# Reading a Thioesterase Interface Through Its Mutants

The target is a predicted thioesterase from the cyanobacterium *Prochlorococcus*; enzymes of this class cut thioester bonds. The binder is a 94-residue helical miniprotein.

Target sequence: MVFKGEQLKPWVLKKIVLPQHTDHAGVMWHGSYFNWLEEGRINALSKVGLSYAELSKQGLEIPVFHLQIKYISPLYHGDEVLMESRVLTKKGIRWPWKTIFLKDQNQLSAEANIELVLVKRDQKGIRLLRNYPQKIEVAFSNLQKGSS

Starting binder sequence: GRPVTREELEEFYRLAEEYLRIVDAGEKPSPALVDELERAVNAAEALALPTDDAKFLFDSADVAITAYRDGFARVAPIAMATFRDSAEEMIRRS

Predicted structure:
């Protein structure tokens, strides 16, 4: 179930498709989408006080465990892309995240649905975290409120 | 939702463990096992799980299954290890 967070102001990242992002035909390849999605998440997290670097120092990471991308129309070298991301209602230990890719003047090019979990290094190795630190819960709540 | 029984939790554990063992070995689980497990996962969302331990066991298995299915090679074994730790702790307490 998706909360009404789709009405909230999204986290925004502007990108331009460069040759390094494309295949031999000048079409953006799926690996570039993964990299841009990660960049968008890092940017949003830093704005709510959760840098990946600081999390990593505490033995914490927020990996993706589920990703679906719907490719609606291709992106080509030179296209200007606006990425709009929203963090949806938490589902247990799962943090659902949705990003849309808008080319030029709001032309929907792709939709990504992403799910994240928190992991922490302990004496037995790296494990999923059952109880999230309060700082992280607050930061994710701020992500859900949008970029304002 | 109604309380989940101990027998239902044990059956879910058995199905999830079998799935995870197969995919960890690099093999493909049968369509019947996949269907059975998907139904169990969907049904578990409607159940009133009796403890936080049971909820976490379900959540860790679900993440592991999803990660293996989607090819997230780093997260999948982390979630599998968490699921097995959680199951061992529940068995030890019973």
């Amino acid at each position: 179930m998706v909360f009404k967070g789709e009405q909230l102001k999204p986290w925004v990242l502007k990108k331009i498709v460069l040759p390094q992002h494309t295949d031999h035909a000048g079409v953006m390849w799926h690996g570039s989408y993964f990299n841009w999605l990660e960049e968008g998440r890092i940017n949003a997290l830093s704005k709510v006080g959760l840098s990946y670097a600081e999390l990593s120092k505490q033995g914490l990471e927020i990996p993706v465990f589920h990703l679906q991308i719907k490719y609606i129309s291709p992106l080509y070298h030179g296209d200007e892309v606006l990425m709009e991301s929203r963090v949806l209602t938490k589902k247990g230990i799962r943090w659902p995240w949705k990003t849309i890719f808008l080319k030029d003047q709001n032309q929907l090019s792709a939709e990504a649905n992403i799910e994240l979990v928190l992991v922490k290094r302990d004496q037995k190795g790296i494990r999923l975290l059952r109880n999230y630190p309060q700082k992280i819960e607050v930061a994710f709540s701020n992500l859900q409120k949008g970029s304002s | 939702g109604r309380p989940v029984t101990r027998e239902e939790l044990e059956e879910f554990y058995r199905l999830a463990e079998e799935y995870l063992r197969i995919v960890d070995a690099g093999e493909k689980p049968s369509p019947a096992l996949v269907d059975e497990l998907e139904r169990a996962v969907n049904a578990a969302e409607a159940l009133a799980l009796p403890t936080d331990d049971a909820k976490f066991l379900f959540d860790s298995a679900d993440v592991a299954i999803t990660a293996y299915r989607d090819g997230f090679a780093r997260v999948a074994p982390i979630a599998m290890a968490t699921f097995r730790d959680s199951a061992e702790e529940m068995i030890r307490r019973s």

The site combines strand residues, including Phe65, His66, Arg94, Val117, Ile126, Arg127 and Leu128, with loop residues such as Glu61, Pro63, Val64, Ile93 and Arg130. It is therefore a greasy surface edged with positive charge. The binder meets it with helix 3, helix 4 and the loop between them. All structures here, and all effects on binding, come from computer prediction, not from experiments.

Each mutant is compared with the parent, meaning the best design so far.

## Helix 4 over Leu128, helix 3 over Phe65

What happens to the starting design with lysine in place of Ala79, on the binder's helix 4? Predicted binding is greatly reduced, and the parent stays as it is. Ala79 rests against the target's Leu128. With Lys79 the model finds no reliable placement for the complex, so there are no new contacts to read. A likely reason is that a long, charged side chain suits a spot beside leucine poorly.

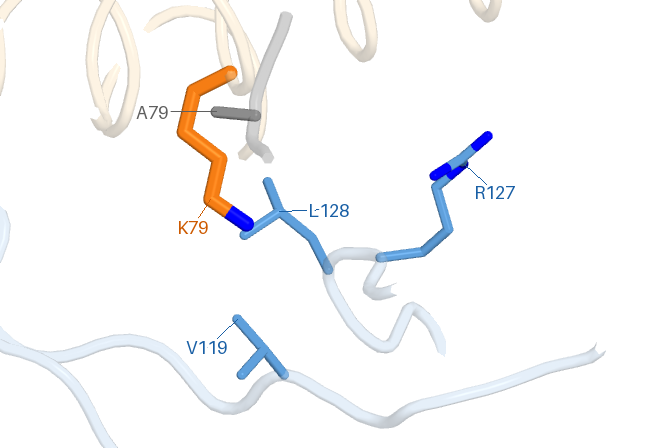
Lysine in place of Ala79, laid onto the earlier design's pose, near the target's Val119, Arg127 and Leu128; the old side chain is gray, the new one orange and the target blue. Throughout, dashed lines are the polar contacts of just the one model drawn; the text follows the consensus of the predictions, so the two can differ.

Can helix 3 accept glutamate in place of Val63? The calculation strongly disfavors it, and the parent is unchanged. Val63 packs against four target residues: Phe65, Ile93, Val117 and Leu128. Glu63 leaves the model without a dependable pose. Placing a negative charge among mostly nonpolar neighbors probably costs more than it returns.

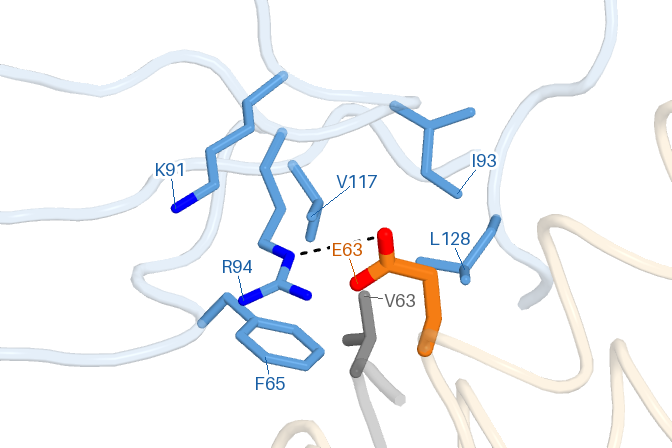
Glutamate in place of Val63, with the target's Phe65, Lys91, Ile93, Arg94, Val117 and Leu128.

## From Arg130 across to Ile126

This mutant pairs tryptophan in place of Phe56, on helix 3, with glutamate in place of Ile78, on helix 4. How does the pair fare? Predicted affinity is much lower, and the parent stands. Trp56 keeps all of Phe56's partners on the target: Ile93, Leu128, Leu129 and Arg130. Glu78 keeps only Ile126, where Ile78 also covers Val119 and Arg127. The binder's Arg74 loses its salt bridge with Glu61 as well. The contacts point toward the charged residue at 78, but the two substitutions are not separated, so the blame stays open.

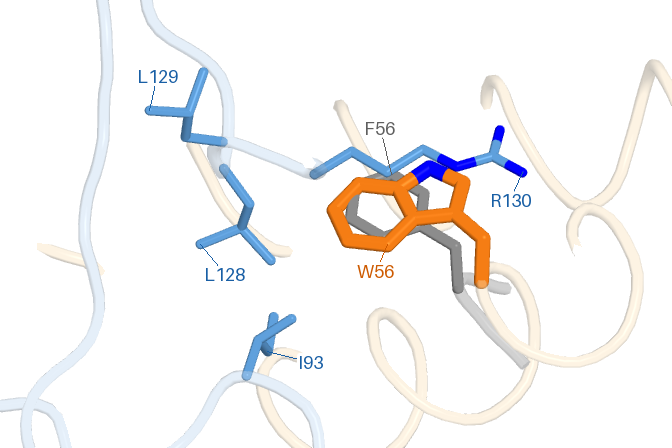
Tryptophan in place of Phe56, with the target's Ile93, Leu128, Leu129 and Arg130.

## Two alanines facing the target

Is there space on helix 3 for arginine in place of Ala67? Predicted binding drops sharply, and the parent is kept. Ala67 makes only slight contact with the target's Phe65, and Arg67 yields no trustworthy pose. The position may simply be too close to the target for a large side chain.

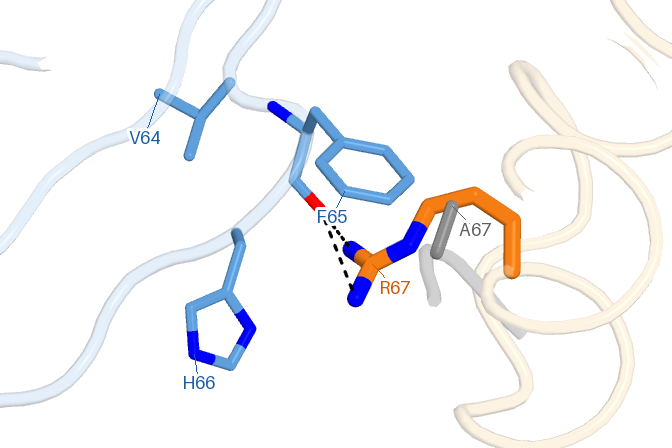
Arginine in place of Ala67, with the target's Val64, Phe65 and His66.

Would arginine in place of Ala79 do any better than lysine did? It is strongly disfavored too, and the parent remains. Again the contact with the target's Leu128 gives way to an uncertain pose. Lysine and arginine are both long and positively charged, so these two mutants cannot say whether size or charge matters more.

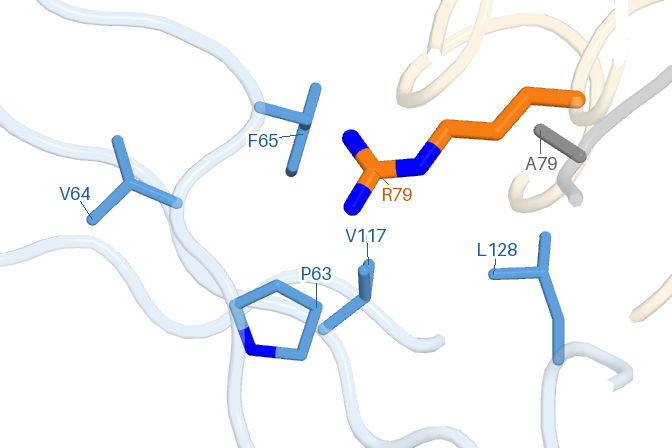
Arginine in place of Ala79, laid onto the earlier design's pose, with the target's Pro63, Val64, Phe65, Val117 and Leu128.

## The connecting loop and the acids of helix 3

What follows from tyrosine in place of Asp53, on helix 3, together with glutamine in place of Phe72, in the loop? Predicted binding is reduced, and the parent is retained. Asp53 forms a salt bridge with the target's Arg130, whereas Tyr53 only grazes that residue. Phe72 packs along Val64, Phe65, His66 and Leu67; Gln72 instead hydrogen-bonds to the backbone of Phe65. Losing a charge pair and losing greasy contact could each contribute, and this mutant cannot divide the cost.

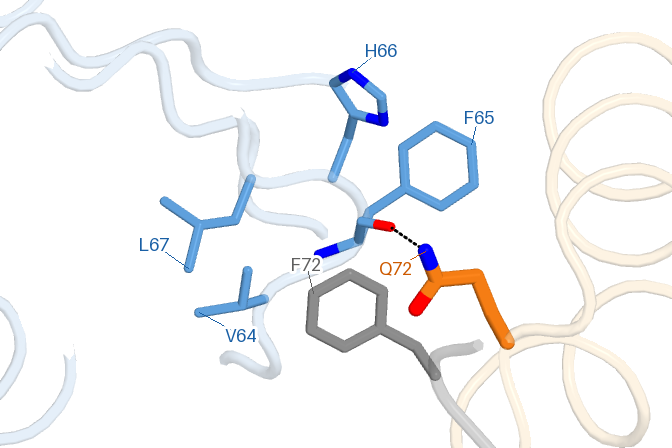
Glutamine in place of Phe72, with the target's Val64, Phe65, His66 and Leu67.

Now take glutamate in place of Asp62, on helix 3, with isoleucine in place of Phe72. Is this pair better or worse? Predicted binding is improved, and the mutant becomes the new parent. Glu62 keeps the salt bridge with the target's Arg94. Ile72 packs on Phe65 alone, fewer partners than Phe72 has, and Asp70 loses its hydrogen bond to His66. The listed contacts therefore do not account for the gain, though both substitutions do preserve the character of the side chain, acidic at 62 and nonpolar at 72.

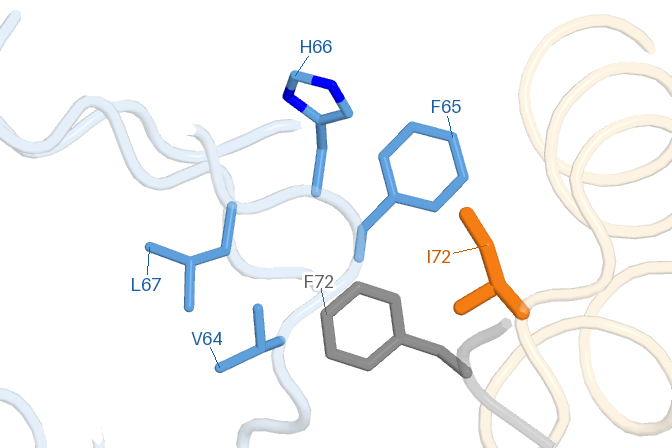
Isoleucine in place of Phe72, with the target's Val64, Phe65, His66 and Leu67.

## Helix 3 against Phe65

If arginine is too much at position 67, does isoleucine in place of Ala67 fit? The calculation strongly disfavors it, and the parent holds. Ile67 still packs on the target's Phe65, as Ala67 does. Elsewhere, however, Phe56 loses Leu128 and Val75 loses Val117. Isoleucine is nonpolar, so bulk is the likelier problem: a larger side chain here may push neighboring contacts apart.

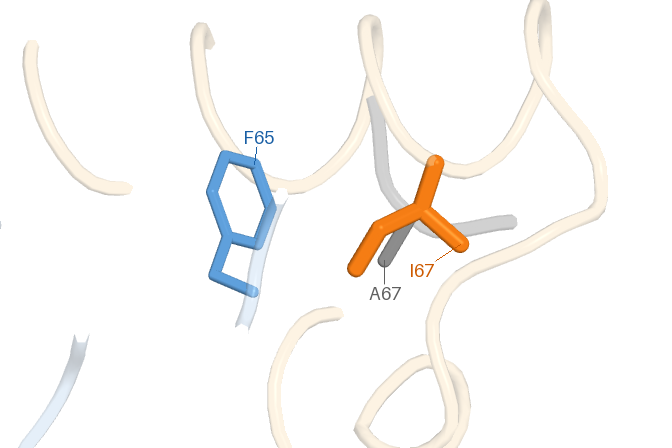
Isoleucine in place of Ala67, with the target's Phe65.

## Helix 4 away from the surface

Can a residue with no steady contact to the target matter? The test is alanine in place of Ser86, on helix 4. Predicted affinity is higher, and this mutant is the new parent. Neither Ser86 nor Ala86 touches the target steadily. Around them, Asp59 gains a salt bridge with Arg94 and a hydrogen bond to the backbone of Ile93, while Glu62 gives up its own salt bridge with Arg94. Nothing in the contacts shows how position 86 would cause these shifts, so the gain goes unexplained.

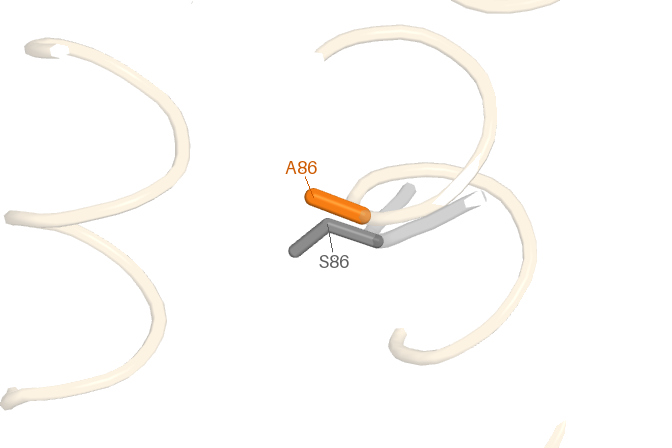
Alanine in place of Ser86, with no target residue close enough to be drawn.

## Position 67 with the loop

Does valine suit both sites, in place of Ala67 and in place of Ile72? Predicted binding is reduced, and the parent stays. Val67 packs on the target's Phe65, which Ala67 hardly reaches. Val72 keeps Phe65 but loses Val64, and Asp70 drops its hydrogen bond to the backbone of Leu67. Added bulk at 67 is a plausible culprit, given the isoleucine result, but the share owed to Val72 is unknown.

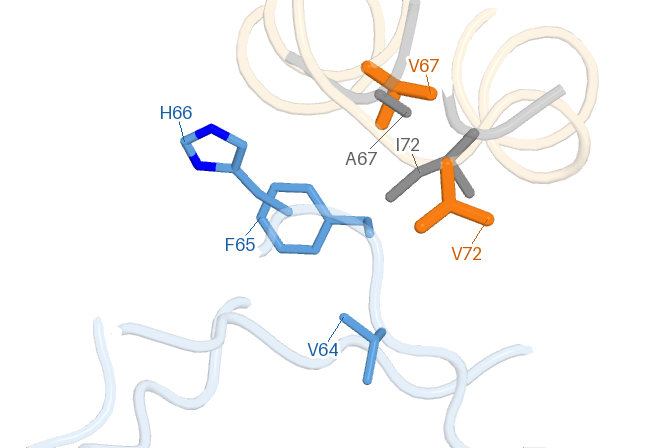
Valine in place of Ile72 and of Ala67, with the target's Val64, Phe65 and His66.

## The Arg130 end of helix 3

How does glutamine in place of Phe56 behave? Predicted affinity falls steeply, and the parent is unchanged. Phe56 packs on the target's Ile93 and Arg130; Gln56 makes only faint contact with Leu128 and Arg130. Asp53 also loses its salt bridge with Arg130, although Asp52 gains one. A polar side chain probably cannot replace the broad nonpolar face of phenylalanine.

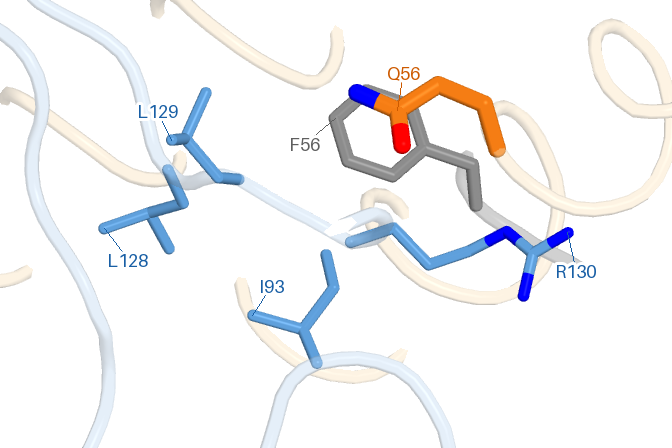
Glutamine in place of Phe56, with the target's Ile93, Leu128, Leu129 and Arg130.

What does serine in place of Asp53 reveal on its own? It is strongly disfavored, and the parent remains. The salt bridge between Asp53 and the target's Arg130 disappears, and Ser53 scarcely meets that arginine. Asp59 loses its links to Ile93 and Arg94 too, though Glu62 regains a salt bridge with Arg94. Serine carries no charge, so the lost attraction to Arg130 is a reasonable explanation.

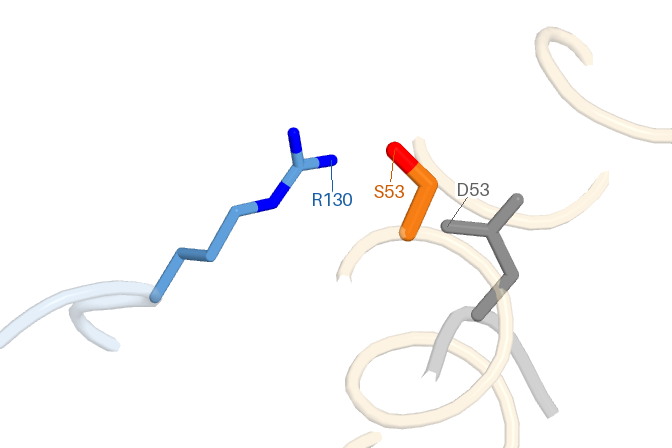
Serine in place of Asp53, with the target's Arg130.

## Helix 4 beside Arg127

Arg84 sits near the target's Arg127, like charge beside like. Does glutamate in place of Arg84 relieve the clash? Predicted binding is instead greatly reduced, and the parent stands. Glu84 makes no steady contact with the target. Asp59 loses its salt bridge with Arg94 and its hydrogen bond to the backbone of Ile93, while Glu62 gains a salt bridge with Arg94. Simple charge reasoning would expect the opposite result, and the contacts do not resolve the puzzle.

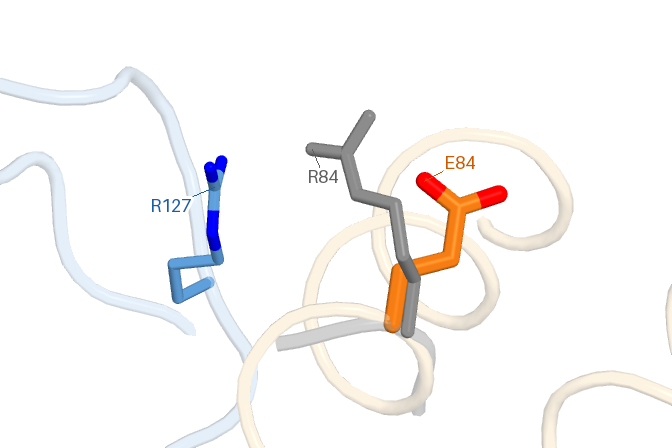
Glutamate in place of Arg84, with the target's Arg127.

What of lysine in place of Thr82, on the same helix? Predicted affinity is far lower, and the parent is kept. Thr82 packs on the target's Leu128 and hydrogen-bonds to its backbone. Lys82 gives no pose the model can trust. A longer, positively charged side chain is probably a poor match for this snug spot near Arg127.

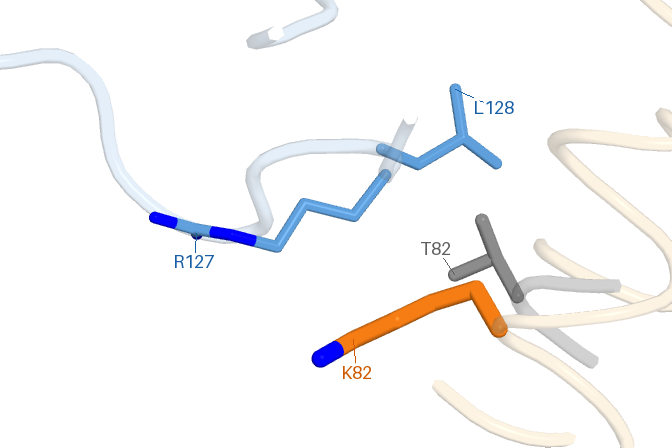
Lysine in place of Thr82, with the target's Arg127 and Leu128.

## The acid facing Arg94

Does the length of the acid matter, with aspartate in place of Glu62? Predicted binding is essentially unchanged, and the parent is retained. Glu62 packs on the target's Arg94, while Asp62 forms a salt bridge with it; Asp59 loses its hydrogen bond to the backbone of Ile93. Both side chains are negative, which may be why either is tolerated.

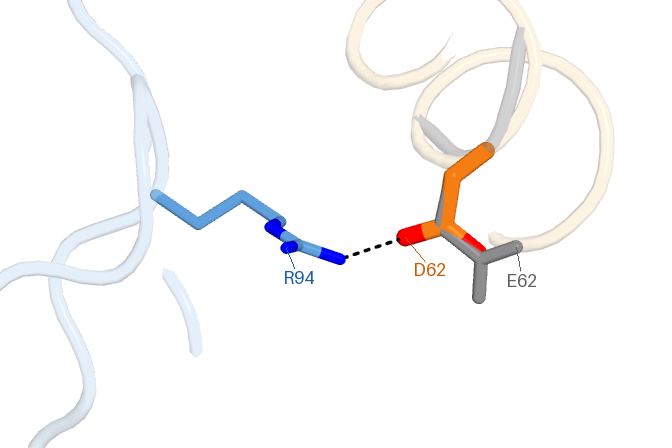
Aspartate in place of Glu62, with the target's Arg94.

## The whole interface

The overall best is the parent carrying Glu62, Ile72 and Ala86. Its predicted binding is greatly improved over the starting design, and its interface is modelled with confidence.

Final binder sequence: GRPVTREELEEFYRLAEEYLRIVDAGEKPSPALVDELERAVNAAEALALPTDDAKFLFDSAEVAITAYRDGIARVAPIAMATFRDAAEEMIRRS

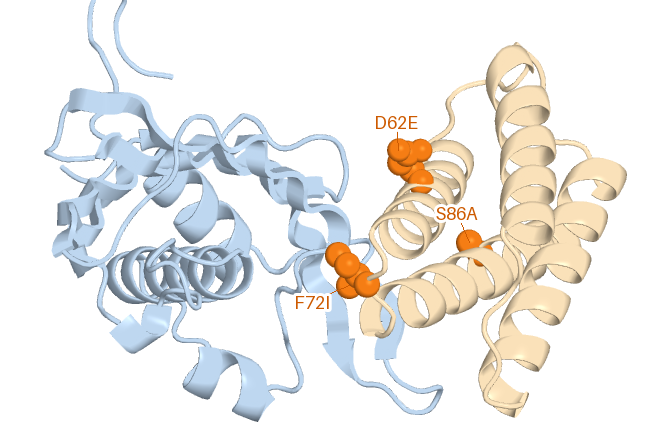
The whole final complex, with the target pale blue, the binder pale orange and the side chains that differ from the start shown as orange spheres.

## What this target wants from a binder

The predictions favor a nonpolar core ringed by acids. Val63 is best left nonpolar over Phe65, Val117 and Leu128, and Phe56 should not become glutamine; tryptophan there is unresolved, since it was tried only alongside Glu78. Position 72 appears to want a nonpolar side chain. Isoleucine is in the best design, but glutamine and valine were each tried only with a second substitution.

Small residues are favored where the helices run close to the target. Ala67 tolerates neither arginine nor isoleucine, and valine is doubtful. Ala79 accepts neither lysine nor arginine, and Thr82 does not accept lysine.

Acids suit the target's arginines. Asp53 is favored opposite Arg130, and either acid serves at 62 near Arg94. Charge alone is not a sufficient guide, though: Arg84 is preferred to glutamate despite lying near Arg127. Alanine is favored over serine at 86, for reasons the contacts leave open.

Above all, the calculations advise against burying charge in the nonpolar core, adding bulk at Ala67, or giving up the acid at 53.